The surface this nanobody covers on small ribosomal subunit protein uS7, from bacteria, is largely helical, with a hydrophobic patch bordered by charged side chains.

Target sequence: MPRRKYSKTQRNPVDPVYNDPVIGSTINKILKRGKKSVAERIMYEALETVEKKTGKPARDVYILAIRNVAPTVQVKSKRVGGATYQVPIEIEEDRRQALAITWLMQFAEARKGAGFAQKFAEEIIEASENRGGAIKKKIDTHKMAEANKAFSHYRF

Starting nanobody: QVQLQESGGGLVQPGGSLRLSCAASGFTVRDNNMSWVRQAPGEGREWVSGILGNVGVKDYADSVKGRFTIARDNVKNTLYLLMDSLKSDDTAVYYCAKGSPYYIFFSVRTVDSWGQGTQVTVSS

Computed backbone of the complex, before any changes:
């Protein structure tokens, strides 16, 4: 019996300000150890900073950042005949988006500086311009998959 | 109630052009991900082109890049596919498809509503 079941019909409610399910999903990921009001404040502060610094609608910049960061392929360890191989696997579309948001947050946190909201804004802006730690992670992930393309027949 | 109605299909010669239309009701085209998906005889559905909701980013399958143009009219709530330089391989039923704006990458798997389709036939 699975420990948890998760309905696919209601994945990510929209956020109250932008009415956007991508922003709502991001707030839920920020929420991991805190109150929703704190996660919402962090997200909206980051988006406000993005808009101020770029002069563009923050949602548009964020969507572009996610699209630029999202990988299409990654390697996964697979056991074949008692040996373990790094096998390139195409990533499903909804997982690409979730990975991109996770990497944007992860590499934002790794930045030097003050609070997370400012660091997240900086990472979003750089990613929208194909720069930053999350973009480097995507590039490295694709390089790893290319380096292991000889093992693609083990994905079954 | 979500409804999608395609029109503009027909018979054309290779090198010809067509414009497909999709009239939408029950939702706002601007706020949703919209795609054209085609199905050739005896084959599965192949995603052709899409436009993301509010941000308006357009994508195309490699097989149609440079030949097809997706567009929308937010006042008429209508999606278009302008098809130029048609080839016999473009012969298919073309479906208008709606997807949740949560998914910012296009896939047949993320479609939640389909039109009935319009036939495009390119005679060789």
């Amino acid at each position: 019996m699975p420990r948890r079941k998760y309905s696919k019909t209601q994945r990510n409610p929209v956020d109250p300000v932008y009415n956007d399910p991508v922003i709502g999903s991001t707030i839920n990921k920020i929420l991991k150890r805190g109150k929703k009001s704190v996660a919402e404040r962090i997200m909206y502060e980051a988006l406000e900073t993005v808009e101020k610094k770029t002069g563009k609608p923050a949602r548009d910049v964020y969507i572009l950042a996610i699209r630029n960061v999202a990988p299409t392929v990654q390697v996964k360890s697979k056991r074949v005949g008692g040996a373990t191989y790094q096998v390139p696997i195409e990533i499903e579309e909804d997982r690409r988006q979730a990975l991109a948001i996770t990497w944007l947050m992860q590499f934002a946190e790794a930045r030097k500086g003050a609070g997370f909201a400012q660091k997240f804004a900086e990472e979003i802006i750089e990613a929208s311009e194909n720069r930053g730690g999350a973009i480097k992670k995507k590039i490295d992930t694709h390089k790893m998959a290319e380096a292991n393309k000889a093992f693609s027949h083990y994905r079954f | 109630q979500v409804q999608l109605q395609e029109s503009g299909g027909g018979l054309v010669q290779p090198g010809g052009s067509l414009r497909l239309s999709c009239a939408a009701s029950g939702f706002t085209v601007r706020d949703n991900n919209m795609s054209w998906v085609r199905q050739a005889p005896g084959e599965g559905r192949e995603w052709v082109s899409g436009i993301l909701g509010n941000v308006g980013v357009k994508d195309y399958a490699d097989s149609v890049k440079g030949r097809f143009t997706i567009a929308r009219d937010n006042v008429k709530n209508t999606l278009y596919l302008l098809m130029d330089s048609l080839k016999s391989d473009d012969t298919a039923v073309y479906y208008c498809a709606k997807g949740s704006p949560y998914y910012i990458f296009f896939s047949v798997r993320t479609v939640d509503s389909w039109g009935q389709g319009t036939q495009v036939t390119v005679s060789s």

All structures and binding effects here are computed, with no experimental measurements behind them. Numbering is sequential along each chain rather than by an antibody scheme, and residues belong to the binder unless marked as the target's. Each mutant is built from, and compared with, the best design so far.

## Mutant 1

In CDR2, Asp59 forms a salt bridge with target Arg67. In CDR3, Ile104 nestles among target Ile63, Ile66, Arg67 and Gln97. Should D59Y with I104Y make a better or a worse binder?

Prediction: A far worse binder, with no reliable pose. Losing the charge pair, crowding the hydrophobic patch, or both could be responsible.

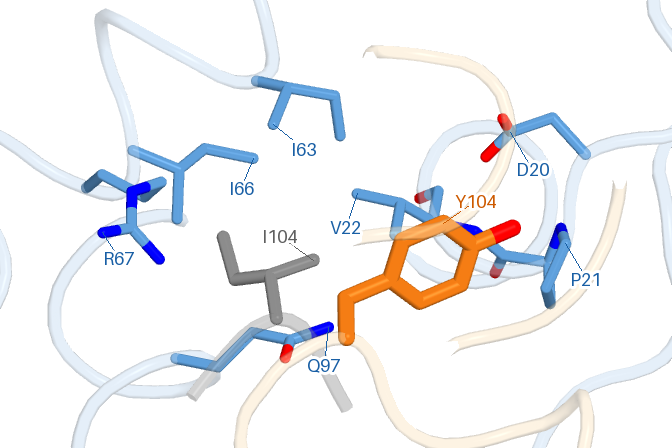
I104Y on the earlier pose near target Ile63, Ile66 and Arg67, with the old side chain gray, the new orange and the target blue. In every panel, a dashed line is a polar contact in that particular model; the text counts only contacts that most of the models share.

## Mutant 2

Pro101 and Tyr102 rest against target Pro21, and Tyr102 also meets target Asn12. Could P101D with Y102G boost binding?

Prediction: No, binding likely falls. The placement is uncertain, but swapping rigid proline away and adding flexible glycine may loosen CDR3.

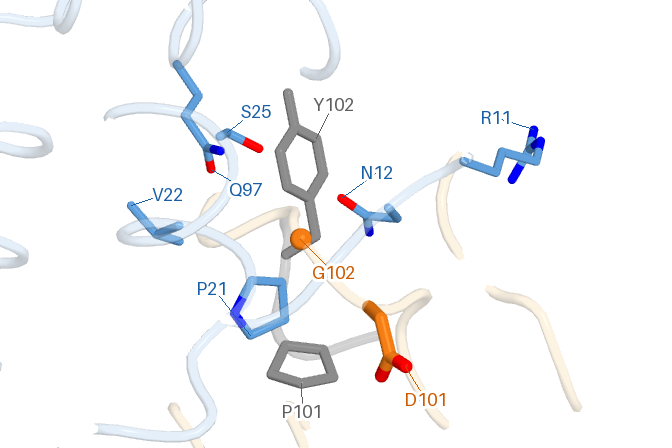
P101D and Y102G near target Asn12 and Pro21.

## Mutant 3

Besides touching target Asn12 and Pro21, Tyr102 makes a backbone hydrogen bond to target Gln97. Asp112 has no lasting contact. What affinity change is expected from Y102N with D112E?

Prediction: An increase, and both mutations carry forward. Asn102 keeps that bond and adds hydrogen bonds to the backbone of target Gln10 and Asn12. The longer Glu112 touches target Thr9 and forms a salt bridge with target Arg11, which now also lies against Pro101 and near the like-charged Lys98. Either mutation may help secure this target loop.

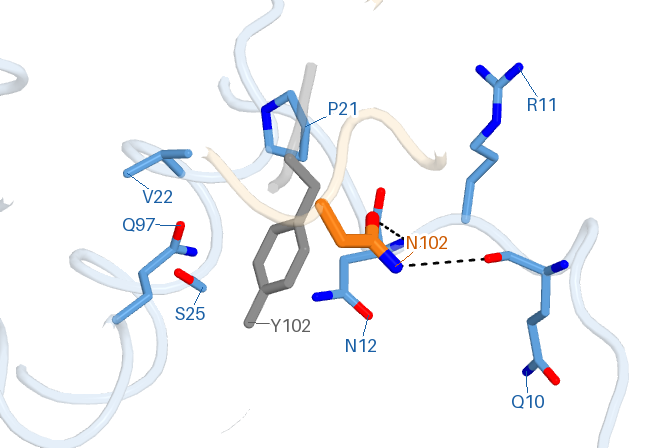
Y102N near target Gln10, Arg11 and Asn12.

## Mutant 4

Phe106 grazes target Glu93, while Glu112 pairs with target Arg11. Is the F106H, E112Y mutant expected to bind worse than the best design so far?

Prediction: Yes, far worse, and no convincing complex emerges. Tyrosine cannot supply the salt bridge, though the more polar histidine may share the blame.

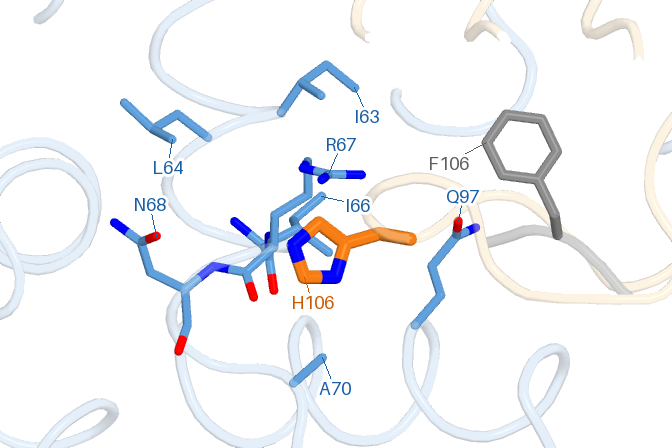
F106H on the earlier pose near target Arg67 and Ala70.

## Mutant 5

Phe105 lies among target Arg67, Ala70, Glu93, Arg96 and Gln97, and Ser107 touches target Glu93. Should F105E with S107Y improve or impair the binder?

Prediction: Impair it greatly, leaving its position unresolved. Glutamate probably sacrifices aromatic packing while bringing negative charge beside target Glu93, and tyrosine may add crowding.

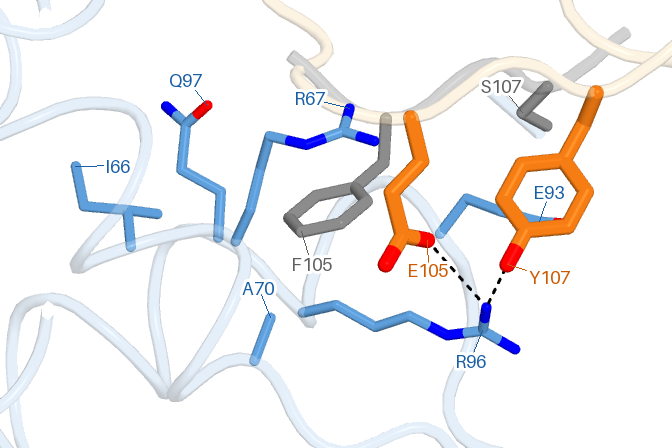
F105E and S107Y near target Ala70, Glu93 and Arg96.

## Mutant 6

Asp59 and Glu112 pair with target Arg67 and Arg11, respectively. Could D59E with E112L strengthen binding?

Prediction: No, it likely weakens. Glu59 preserves its salt bridge, whereas Leu112 only leans on target Gln10. The missing charge at 112 is the likelier cause, although it is not isolated.

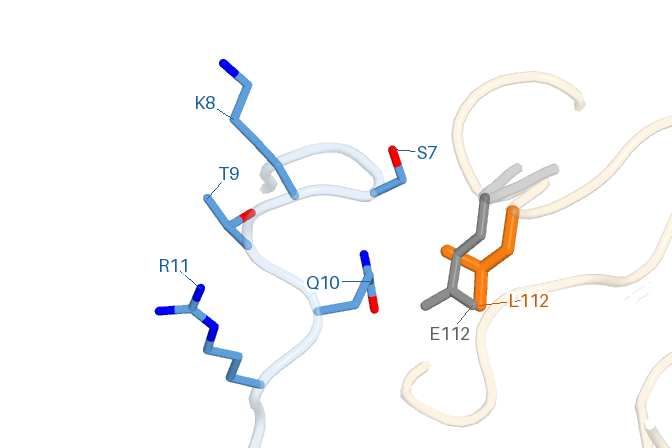
E112L near target Gln10 and Arg11.

## Mutant 7

Ser100 has no stable partner on the target, and Phe106 only brushes target Glu93. What is the expected affinity change for S100R with F106Y?

Prediction: A large decrease, without a dependable pose. The sparse original contacts do not explain it.

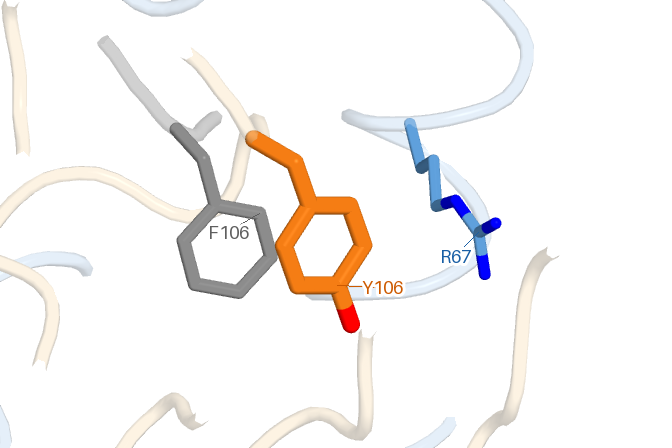
F106Y near target Arg67.

## Mutant 8

Asn102 hydrogen-bonds to the backbone of target Gln10 and Asn12, and Ser107 meets target Glu93. Is the N102G, S107G mutant likely to bind worse?

Prediction: Yes, worse. Gly102 retains only the backbone bond to target Gln97, and Gly107 scarcely reaches target Glu93. Thr110 gains contact with target Asp94, but Pro101 and Glu112 both lose target Arg11, suggesting that asparagine helps position the target loop for its neighbours.

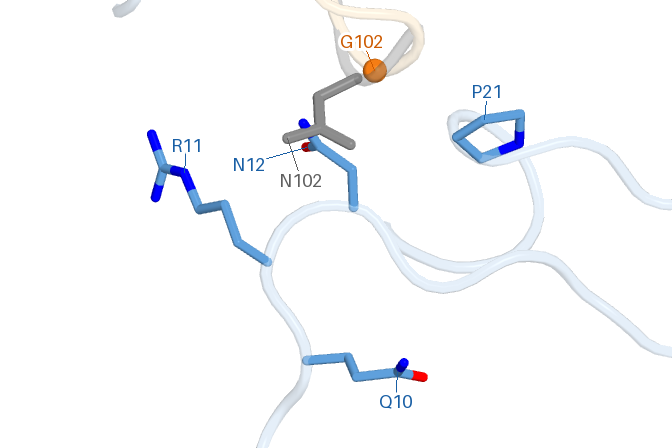
N102G near target Gln10, Arg11 and Asn12.

## Mutant 9

Neither Ser100 nor Val111 touches the target consistently. Should S100A with V111E give a better or a worse binder?

Prediction: A much worse one, which cannot be placed reliably. Direct contacts offer no explanation, though the shape of CDR3 may be disturbed.

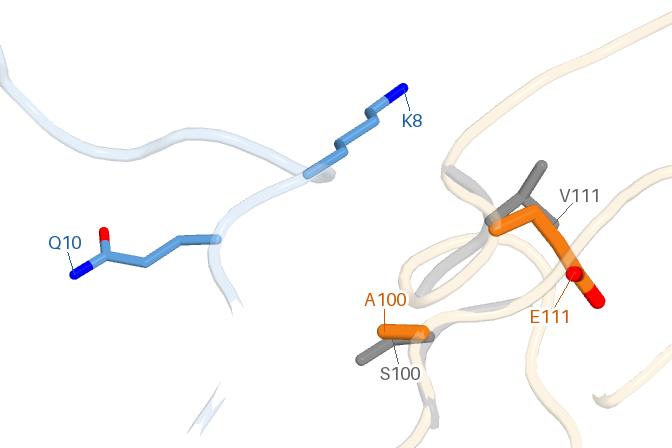
S100A and V111E on the earlier pose near target Lys8 and Gln10.

## Mutant 10

Pro101 sits against target Arg11 and Pro21, beside the hydrogen bonds from Asn102 to the target loop. Could P101Q with N102F tighten binding?

Prediction: No, binding likely weakens. The pose shifts, with Phe102 against target Pro21 and Gln101 only skimming it. A phenyl ring cannot make asparagine's hydrogen bonds, and its packing apparently fails to compensate.

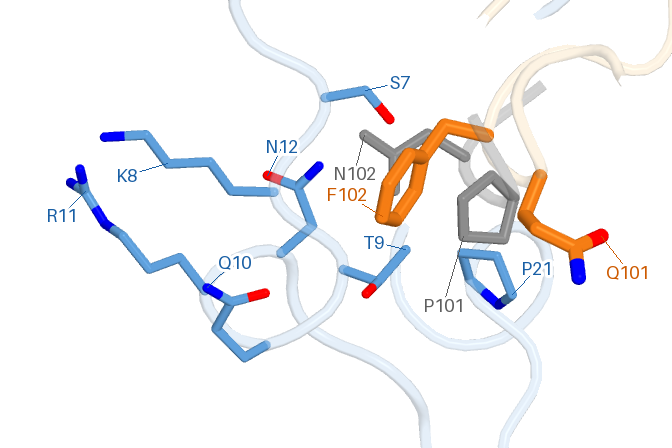
P101Q and N102F near target Arg11, Asn12 and Pro21.

## Mutant 11

Ser107 contacts target Glu93, as does Phe106, faintly. How is affinity expected to change with F106R and S107H?

Prediction: It drops sharply, and no trustworthy pose remains. A nearby target acid seems insufficient to make arginine useful here, though either mutation could be at fault.

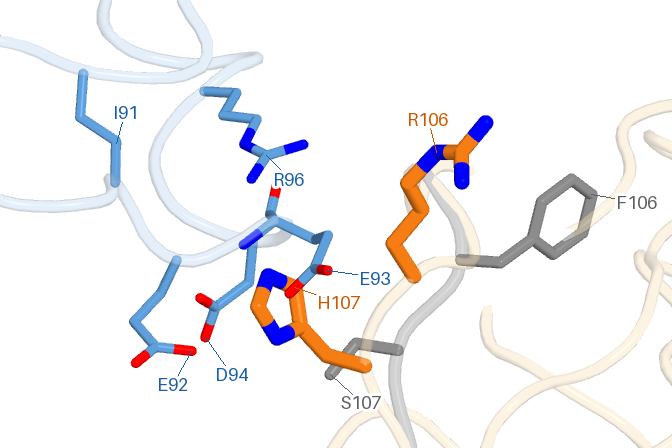
F106R and S107H on the earlier pose near target Glu92, Glu93 and Asp94.

## Mutant 12

Leu52 lightly touches target Ile63 and Arg67, and Pro101 meets target Arg11 and Pro21. Is the L52A, P101D mutant expected to bind worse?

Prediction: No, about equally, so neither mutation is kept. Ala52 still grazes target Arg67. Asp101 stays against target Pro21 and forms a salt bridge with target Arg11, but Asp59 and Glu112 lose theirs. Gains and losses may cancel.

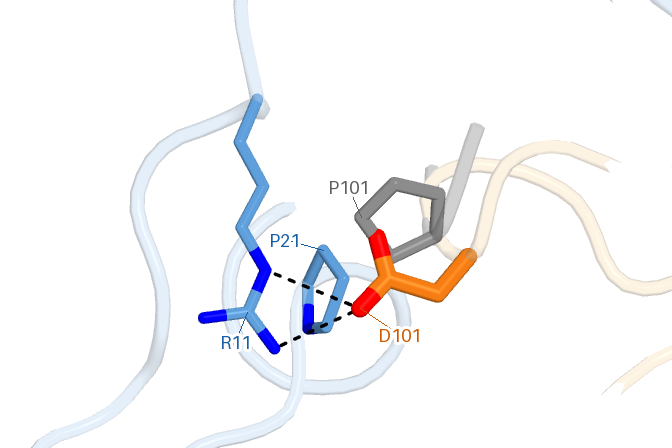
P101D near target Arg11 and Pro21.

## Mutant 13

Asn54 just reaches target Arg59, and Asn102 bonds to target Gln10 and Asn12. Should N54K with N102L help or hurt binding?

Prediction: Hurt it. Lys54 puts positive charge near target Arg59. Leu102 keeps only the backbone bond to target Gln97, and Pro101 and Glu112 again lose target Arg11. Since leucine is roughly asparagine's size, polarity seems important at 102, although repulsion at 54 may contribute.

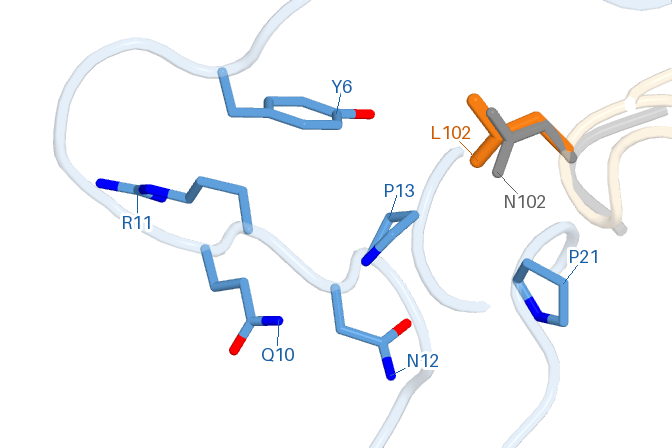
N102L near target Gln10, Arg11 and Asn12.

## Mutant 14

Tyr103 rests on target Asp94, and Phe106 has a marginal contact with target Glu93. Could Y103R with F106Y boost binding?

Prediction: No, binding likely falls steeply, with no clear docking position. Arginine could in principle pair with the aspartate, but losing the ring at 103 or adding a hydroxyl at 106 may cost more.

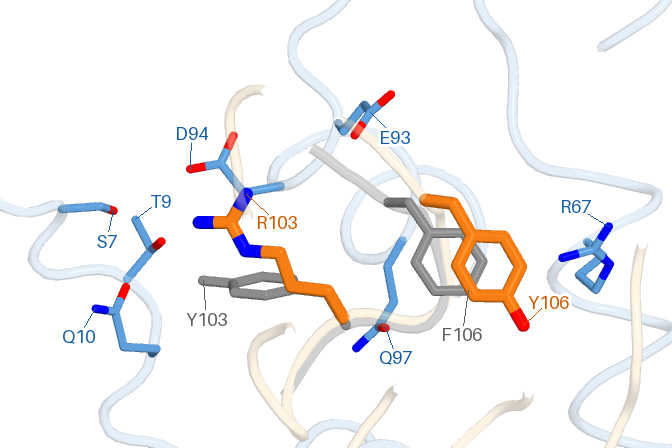
Y103R and F106Y near target Glu93 and Asp94.

## Mutant 15

Phe105 occupies the site around target Ala70 and Arg96, and Glu112 pairs with target Arg11. What affinity change is expected for F105Y with E112Y?

Prediction: A large decrease, and the pose is uncertain. The hydroxyl at 105 may fit poorly, but removing the acid at 112 is also a plausible cause.

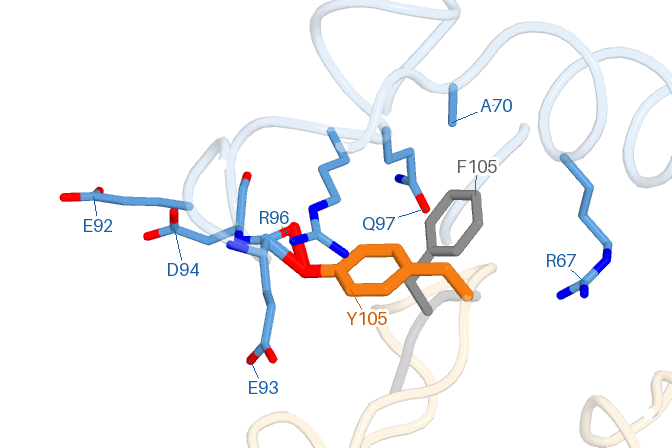
F105Y near target Arg67, Ala70 and Arg96.

## Mutant 16

Phe105 spans the helices bearing target Arg67 and Glu93, while Phe106 hardly meets the target. Is the F105W, F106R mutant likely to bind worse?

Prediction: Yes, far worse, with no credible pose. Tryptophan may be too bulky. Every mutant replacing Phe106 also fares badly, hinting that it supports the loop, though it never changes alone.

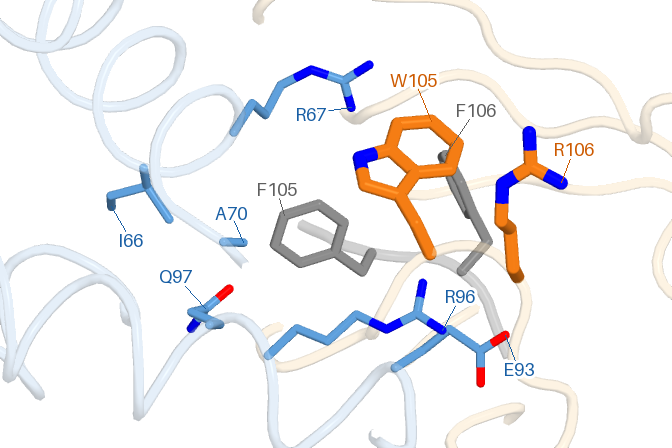
F105W and F106R on the earlier pose near target Arg67, Ala70 and Glu93.

## Mutant 17

Gly99 has no persistent contact, and Arg109 forms salt bridges with target Glu92 and Asp94. Should G99Q with R109Y make a better or a worse binder?

Prediction: A better binder, and both mutations carry forward. Tyr109 lies against target Arg4 and Tyr6 and makes a backbone hydrogen bond to target Thr9. Val108 gains contact with target Tyr6, and Ser100 with target Thr9. Engaging this N-terminal stretch may outweigh the lost salt bridges. Gln99 makes no steady contact, but could act indirectly.

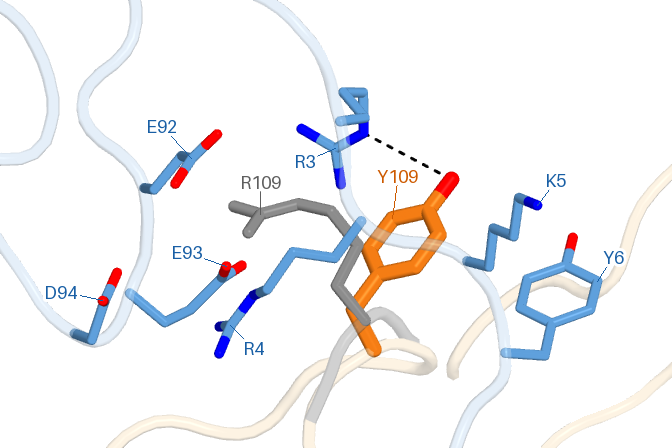
R109Y near target Arg4, Tyr6, Glu92 and Asp94.

## Mutant 18

Leu52 brushes target Ile63, and Val111 now skims target Ser7, Lys8 and Thr9. Could L52F with V111I strengthen binding?

Prediction: No, it likely weakens greatly, and the pose becomes unreliable. Such light contacts do not explain the loss, though added bulk might disturb the nanobody's own packing.

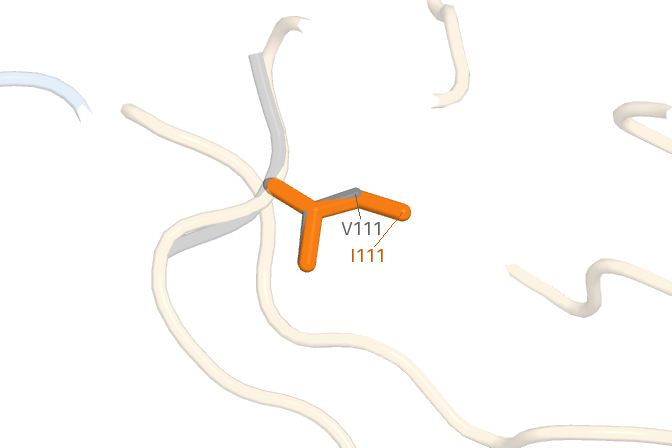
V111I on the earlier pose, with no target residue close enough to draw.

## What the target wants

The best design overall is mutant 17, which carries G99Q, Y102N, R109Y and D112E. It is predicted to bind far better than the start, with moderate confidence in the modelled interface.

Final sequence: QVQLQESGGGLVQPGGSLRLSCAASGFTVRDNNMSWVRQAPGEGREWVSGILGNVGVKDYADSVKGRFTIARDNVKNTLYLLMDSLKSDDTAVYYCAKQSPNYIFFSVYTVESWGQGTQVTVSS

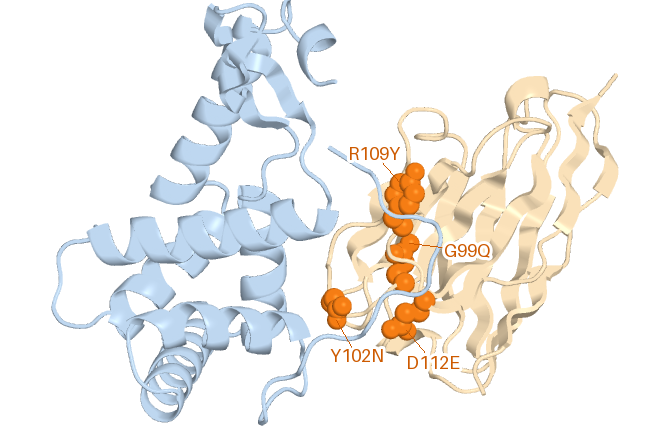
The final complex, with the target pale blue, the binder pale orange and side chains that differ from the start as orange spheres.

The predictions favor a hydrophobic centre in CDR3, with Ile104 against target Ile63 and Ile66, Phe105 between target Arg67 and Arg96, and Tyr103 alongside on target Asp94. Around it, they favor a small hydrogen-bonding amide at 102 for the target loop's backbone, acids at 59 and 112 for target Arg67 and Arg11, and tyrosine at 109, accompanied by Gln99, for target Arg4 and Tyr6.

They disfavor larger or charged side chains in that centre, glycine or hydrophobic residues at 102, and uncharged residues at 112. They also favor retaining Ser100, Phe106, Ser107 and Val111, whose modest contacts do not make them safe to replace. Because the mutations come in pairs, each preference for a single position remains an inference.